Client: A lone tyrosine sits among the residues of this site on tRNA-specific adenosine deaminase. Here is that target: MATPKDYAFMRRALELAELAAERGEVPVGAVLVREGKIIGEGSNRPIGNCDPSAHAEIVALRRAAEAEQNYRLPNTTLYVTIEPCTMCFGTLMHARISRLVFGAQEPRAGVVESQLKLAEAGFFNHKISVESGVMAEEAGRLVREFFHDRR

And here is the starting design, a 65-residue minibinder: DFKLAFDILYRYMEIAYEEYEKIKNSKDNSPEKERLLRYYKELFKIFERAFSELARAEYEEKKAR

A model of the two together, with the target as the first chain:
Amino acid sequence: MATPKDYAFMRRALELAELAAERGEVPVGAVLVREGKIIGEGSNRPIGNCDPSAHAEIVALRRAAEAEQNYRLPNTTLYVTIEPCTMCFGTLMHARISRLVFGAQEPRAGVVESQLKLAEAGFFNHKISVESGVMAEEAGRLVREFFHDRR
Amino acid sequence: DFKLAFDILYRYMEIAYEEYEKIKNSKDNSPEKERLLRYYKELFKIFERAFSELARAEYEEKKAR
């Protein structure tokens, strides 16, 4: 069962997603949390950064890793508004995060519950626990409205 | 401007969650345990739905500016 703190942190991730939309980026936001404190924030910015890997999750992880001077980020929870793709999930594994919380499913590219179930794969030497559906309707609506407003 | 409403709904989610966890972790094995777990889980859903709808209302206010 998701916690009240999960909703508070997902709300912050949603605010970051809204900022991405204002910049003309697909509205995805993410926060990385340890012991109730945000240690990294990210929003989707591949266009603005000219970087195909600049997804919200990656940006949040990079900021946290830079601040801690360590690419391993144990005992953390990542909140992201949209289900991670393969690239982002692989990066979460390399970072050794403990828990992933996401909002809306991504049916075309999501690899946690949609196209694949990578968190259940047996070949990783690390386990990430997953909670999904936190503020899912709001996360999905933001993305749908973003594309509708542009067509 | 929405801060008070978020704080109230967050507090209600906390109360429902705390009661759920207290009952879940109890040594009670009666059928009443299952009833209470279901009750507080549903109560939490009501409050999280309201919290989520408030977040939508806040976003719509920002957009209208």

How do they meet?

Consultant: Two binder helices lie against the target's N-terminal segment, which includes that tyrosine, Tyr7, and the second reaches a charged stretch from Glu138 to Glu145. Every structure and outcome here is computed, not measured. We compare each mutant with the template, the best design so far, and number substitutions on the binder.

Client: How does a mutant with isoleucine in place of Phe44 and threonine in place of Glu58 compare with the template?

Consultant: It is predicted to fall short. Both positions are on helix 2. Phe44 rests against the target's Met1, Pro4 and Tyr7, whereas isoleucine only grazes Met1. Threonine gives up Glu58's salt bridge to target Arg11, though it also removes a negative charge near Glu15. Either substitution could be responsible.

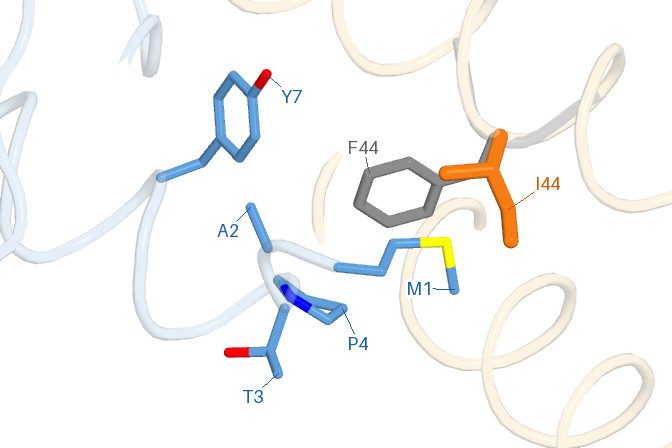
Isoleucine in place of Phe44 near target Met1, Pro4 and Tyr7, with the old side chain gray, the new one orange and target residues blue. These views use one predicted model apiece and draw its polar contacts as dashes; the text goes by what most predictions agree on, which may be fewer bonds.

Client: If the template acquires leucine in place of Tyr10 and valine in place of Ile23, which way does binding move?

Consultant: Downward, by the prediction. On helix 1, leucine keeps Tyr10's contacts with target Pro4 and Ala8, and neither residue at 23 steadily touches the target. The binder even gains hydrogen bonds to Glu138 and Glu145, so the contacts leave the decline unexplained.

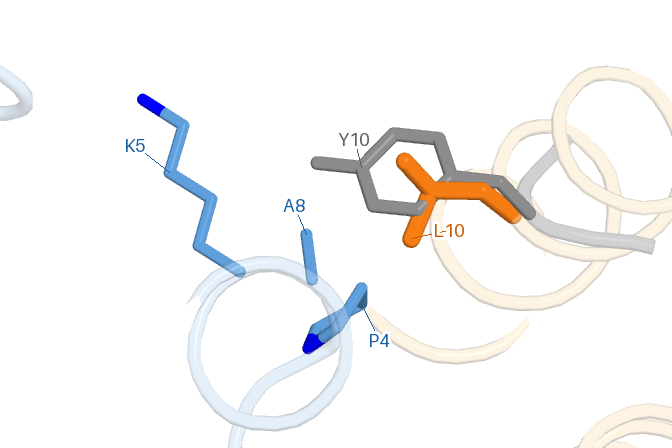
Leucine in place of Tyr10, beside target Pro4, Lys5 and Ala8.

Client: How does leucine in place of Arg49 alter recognition of the target?

Consultant: Modelled recognition worsens. Arg49, on helix 2, forms a salt bridge with target Glu138, while leucine makes no lasting contact. A positive charge presumably helps here, especially as the binder's own Glu53 lies near that same glutamate.

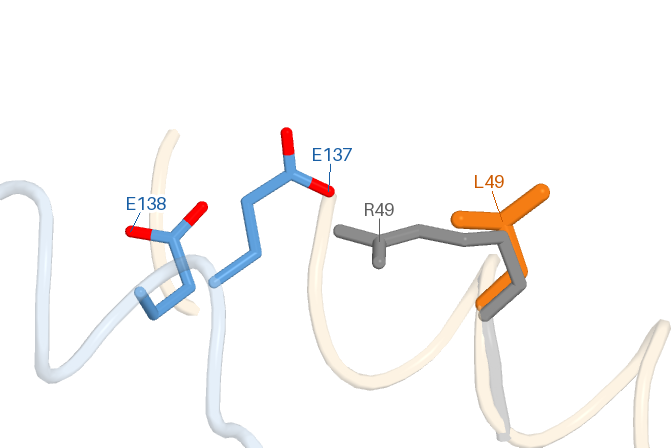
Leucine in place of Arg49, with target Glu137 and Glu138.

Client: Would the binder bind better or worse with arginine in place of Tyr17?

Consultant: Much worse, the prediction says. Tyr17, on helix 1, covers the target's Met1, Thr3 and Pro4. With arginine, the binder cannot be placed reliably at all. A flexible, charged side chain is probably a poor substitute for a broad ring on this largely nonpolar patch.

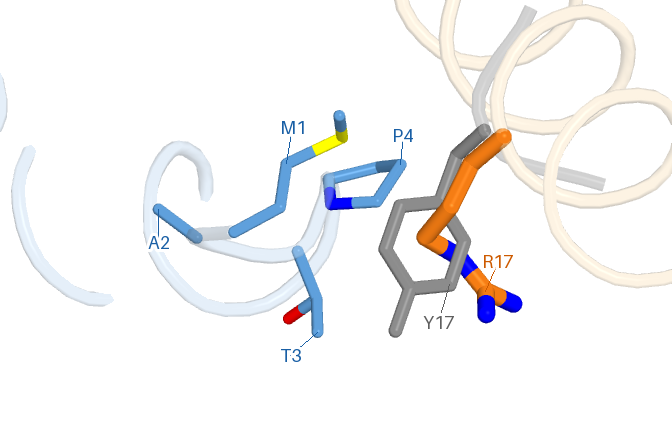
Arginine in place of Tyr17, with target Met1, Ala2, Thr3 and Pro4.

Client: What would you expect methionine in place of Phe6 to do to binding strength?

Consultant: I expect it to weaken sharply. Phe6, early in helix 1, lies against target Arg11, and aromatic faces pair well with arginine. Methionine loses that contact and the binder shifts. New polar links form to Arg11 and Glu18, but binder Tyr10 leaves Ala8, and Met13 and Phe51 leave Tyr7. The ring may help hold the whole arrangement in register.

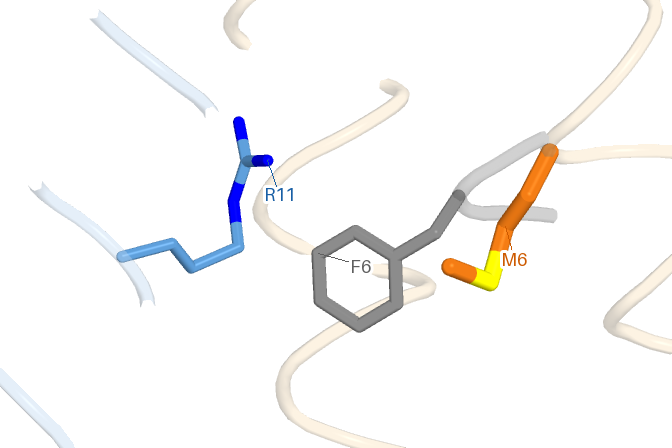
Methionine in place of Phe6, with target Arg11.

Client: Does binding rise with glutamate in place of Phe6 and aspartate in place of Tyr20?

Consultant: No, predicted binding falls steeply, and no dependable pose emerges. Helix 1 loses the ring against target Arg11 and the ring against target Met1. Glutamate could in principle pair with arginine, but nothing here shows it doing so, and we cannot divide the damage between the substitutions.

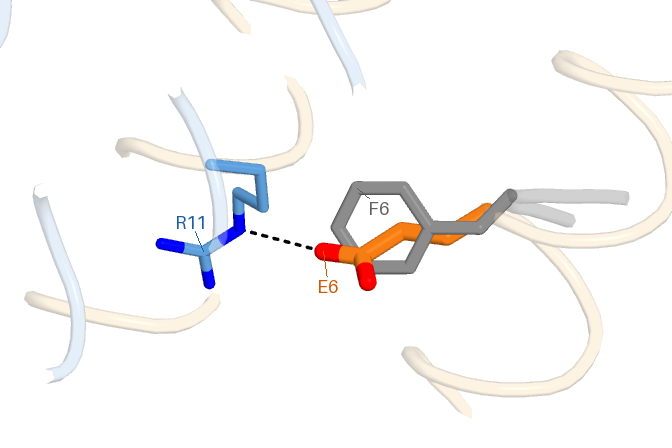
Glutamate in place of Phe6, with target Arg11.

Client: How does the mutant with valine in place of Tyr10 and leucine in place of Glu14 compare?

Consultant: Its modelled affinity falls far short of the template's. Valine only skims target Pro4 and Ala8, where tyrosine sits snugly. One helical turn along, leucine contacts Pro4 as Glu14 does. Valine's short reach is the likelier culprit, though the pairing prevents certainty.

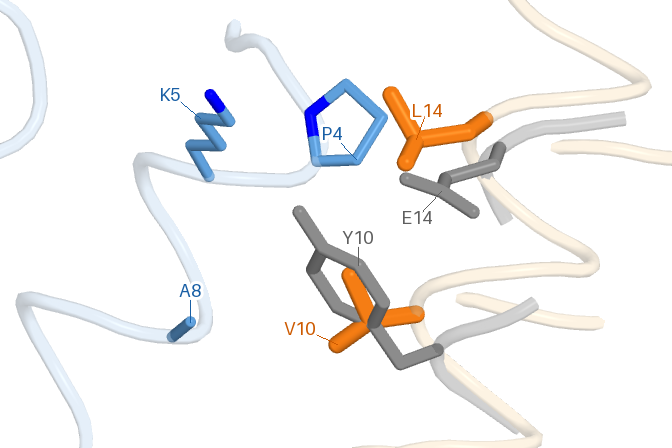
Valine in place of Tyr10 and leucine in place of Glu14, near target Pro4, Lys5 and Ala8.

Client: Suppose the template takes tyrosine in place of Glu48. Where does binding go?

Consultant: Far downward, according to the model. Glu48, on helix 2, both leans on target Tyr7 and hydrogen-bonds to it. Tyrosine keeps the contact without the bond. A large ring may fit awkwardly here, since the binder's Met13, Phe44 and Phe51 already surround Tyr7.

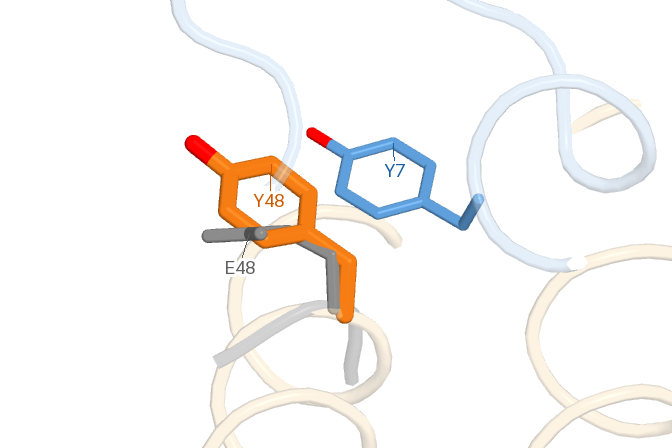
Tyrosine in place of Glu48, next to target Tyr7.

Client: How does recognition change with aspartate in place of both Phe6 and Arg56?

Consultant: It is predicted to worsen greatly. Asp6 forms a salt bridge with target Arg11. On helix 2, Asp56 forms one with Arg141, where Arg56 lies against a like charge. However, Asp56 also comes close to the negative Glu138, and the ring at 6 is gone. Matching opposite charges apparently does not repay what this pair costs.

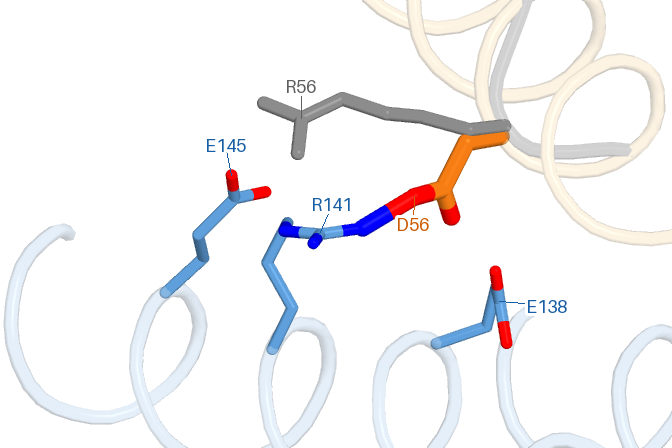
Aspartate in place of Arg56, among target Glu138, Arg141 and Glu145.

Client: Is binding better or worse with glutamine in place of Arg56?

Consultant: Far worse in the prediction. Glutamine stays against target Arg141, adds a hydrogen bond to it and removes the like-charge pairing, so the contacts do not account for this. Perhaps arginine's charge suits the wider neighbourhood, which includes target Glu138 and Glu145.

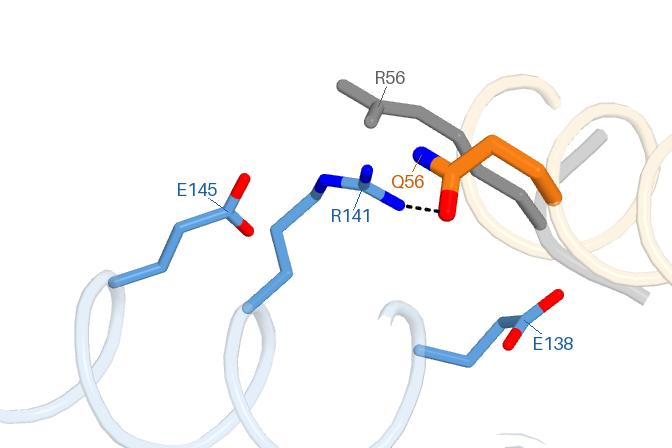
Glutamine in place of Arg56, among target Glu138, Arg141 and Glu145.

Client: What do you expect from tyrosine in place of Phe51?

Consultant: It should strengthen predicted binding, and this mutant becomes the template. The ring, on helix 2, still lies against target Tyr7 and Arg11, though it no longer contacts Met135. A hydroxyl may suit those partly polar neighbours, but no new hydrogen bond appears to confirm that.

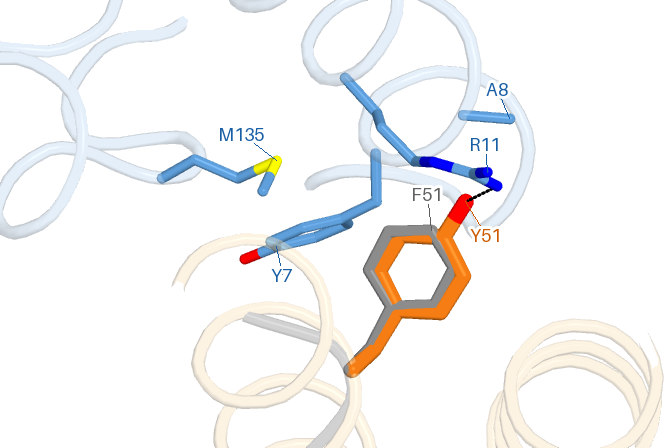
Tyrosine in place of Phe51, with target Tyr7, Ala8, Arg11 and Met135.

Client: On this template, does binding rise with tyrosine in place of Glu48?

Consultant: No, computed binding again drops a long way. The new ring touches target Tyr7 without glutamate's hydrogen bond, as before. Having Tyr51 nearby does not rescue it, which suggests that the position itself dislikes this ring.

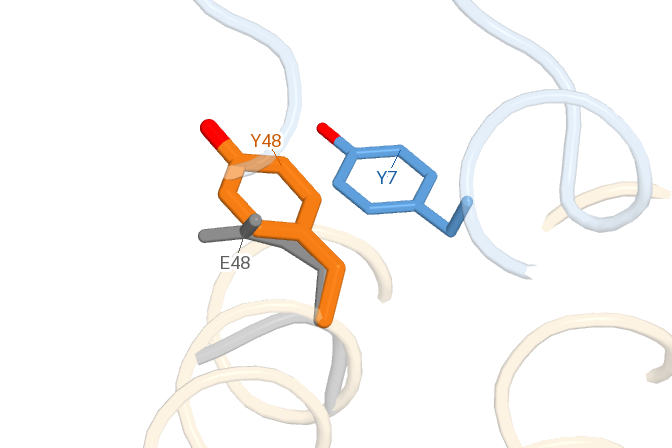
Tyrosine in place of Glu48, beside target Tyr7.

Client: How does a mutant with arginine in place of Leu4 and tyrosine in place of Phe44 compare?

Consultant: It is predicted to outperform the template, so both substitutions carry forward alongside Tyr51. Tyr44 keeps the contacts with target Met1, Pro4 and Tyr7, and adds hydrogen bonds to the backbone of Ala2 and Thr3. Backbone groups in a loop are often free to accept such a partner. Position 4, on helix 1, has no steady target contact either way, so Tyr44 is the more plausible contributor, but it is not tested alone.

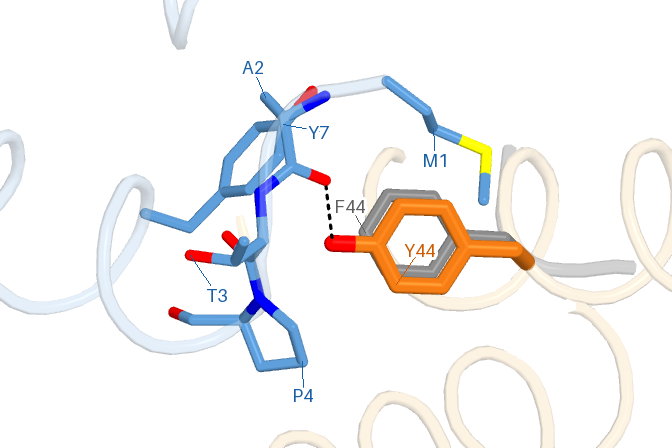
Tyrosine in place of Phe44, with target Met1, Ala2, Thr3, Pro4 and Tyr7.

Client: If the template gains leucine in place of both Tyr10 and Tyr59, which way does binding move?

Consultant: Steeply downward, in the model. Leu10 again keeps target Pro4 and Ala8. Tyr59, late in helix 2, spans target Glu18 and Leu142, whereas Leu59 merely brushes Glu18, Arg141 and Glu145. Both smaller side chains may cover less surface, but their shares are uncertain.

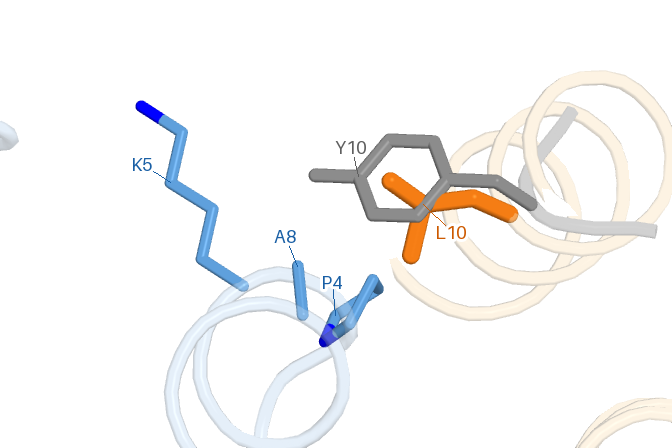
Leucine in place of Tyr10, near target Pro4, Lys5 and Ala8.

Client: How do tryptophan in place of Tyr17 and alanine in place of Glu53 alter recognition?

Consultant: Predicted recognition is essentially unchanged, and the template stays. Tryptophan covers target Met1, Thr3 and Pro4 and extends to Ala2, while binder Lys41 now meets Met1. Alanine, on helix 2, removes a negative charge near target Glu138. Both look helpful, yet together they bring no clear gain.

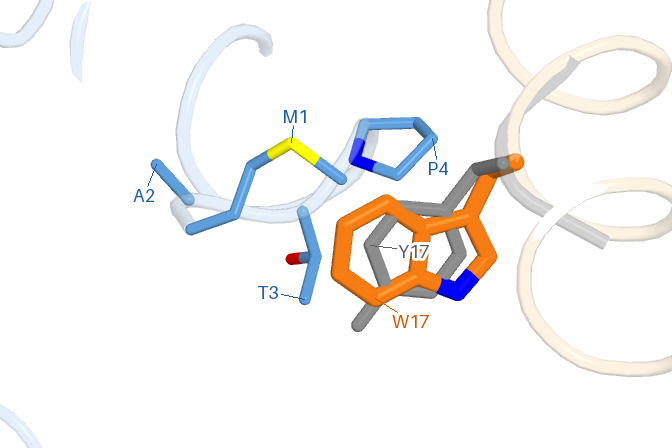
Tryptophan in place of Tyr17, with target Met1, Ala2, Thr3 and Pro4.

Client: Is binding better or worse with tryptophan in place of Tyr17 and glycine in place of Ala55?

Consultant: Much worse, as modelled. Tryptophan makes the same contacts as in the previous mutant, so suspicion falls on glycine. Ala55 only lightly touches target Met135, and glycine loses even that. Glycine also tends to loosen helices, which could unsettle the contact face of helix 2.

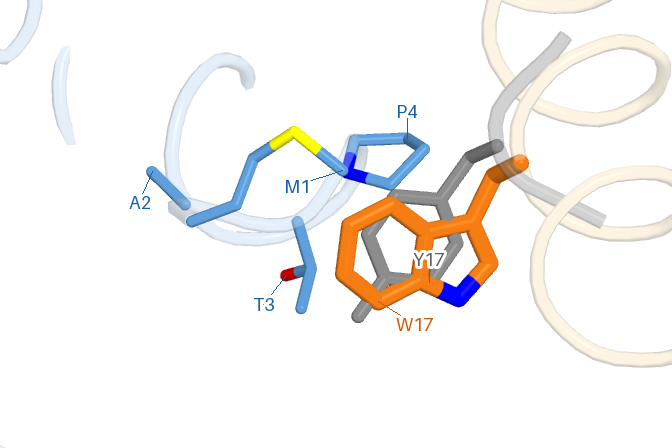
Tryptophan in place of Tyr17, beside target Met1, Ala2, Thr3 and Pro4.

Client: What would leucine in place of Tyr59 do by itself?

Consultant: I expect it to weaken binding. Leucine keeps target Glu18 and picks up Leu14, but loses Leu142, suggesting that tyrosine's length helps bridge the two target helices. The predicted loss is smaller than when Leu10 accompanies it, so Tyr10 probably contributes too.

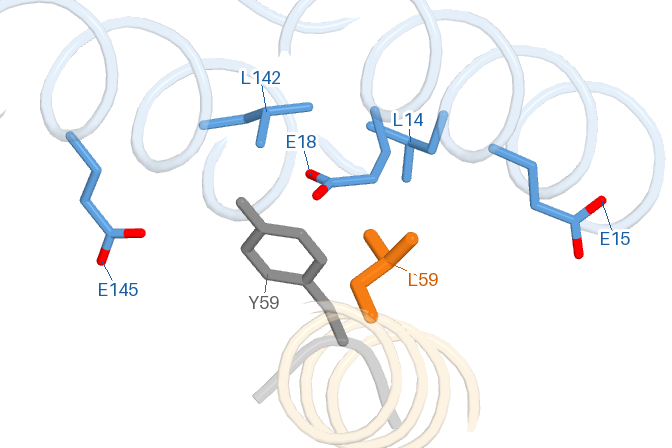
Leucine in place of Tyr59, with target Leu14, Glu15, Glu18, Leu142 and Glu145.

Client: Does binding rise with valine in place of Glu48?

Consultant: No, predicted binding stays about level, so the template keeps glutamate. Valine rests on target Tyr7 without a hydrogen bond, while binder Tyr51 gains one to Arg11 and Lys41 meets Met1. Glu48's bond therefore seems dispensable, or at least replaceable, and tyrosine's trouble at this position is more likely its bulk.

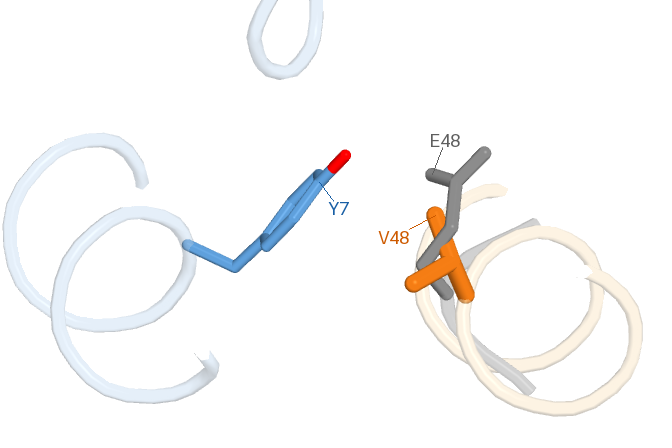
Valine in place of Glu48, next to target Tyr7.

Client: Which design comes out best overall?

Consultant: The one with arginine in place of Leu4 and tyrosine in place of both Phe44 and Phe51. It is predicted to bind better than the starting design, with a confidently modelled interface. Its sequence is: DFKRAFDILYRYMEIAYEEYEKIKNSKDNSPEKERLLRYYKELYKIFERAYSELARAEYEEKKAR

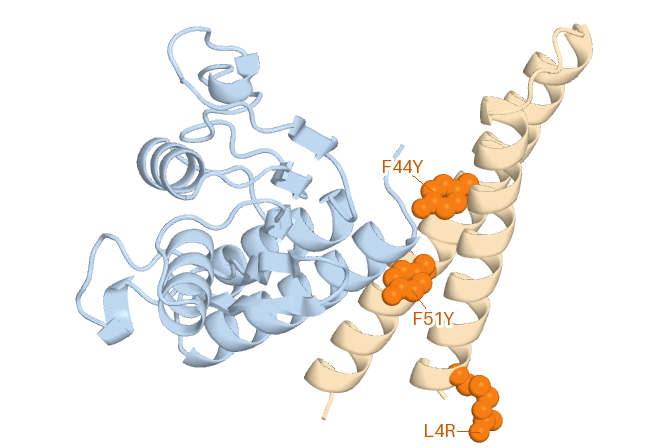
The final complex, with the target pale blue, the binder pale orange and the side chains that differ from the start as orange spheres.

Client: So what does this target want from a binder?

Consultant: The predictions favor aromatic rings along its N-terminal segment. On helix 1, that means Phe6 against target Arg11, Tyr10 over Pro4 and Ala8, and Tyr17 over Met1 to Pro4, where tryptophan also seems tolerable. On helix 2, they favor Tyr51 beside Tyr7 and Arg11, Tyr59 between Glu18 and Leu142, and probably Tyr44, which reaches the backbone of the target's opening loop.

Position 48 suits a modest side chain, glutamate or valine, against target Tyr7. Near the acidic stretch, the predictions favor keeping the binder's Arg49 and Arg56, although Arg49's salt bridge is not a steady feature of the final model.

They argue against swapping the rings for smaller or charged residues, against tyrosine at 48, and probably against glycine at 55. Added salt bridges and hydrogen bonds are no guarantee, since several mutants gain them and are still predicted to bind worse.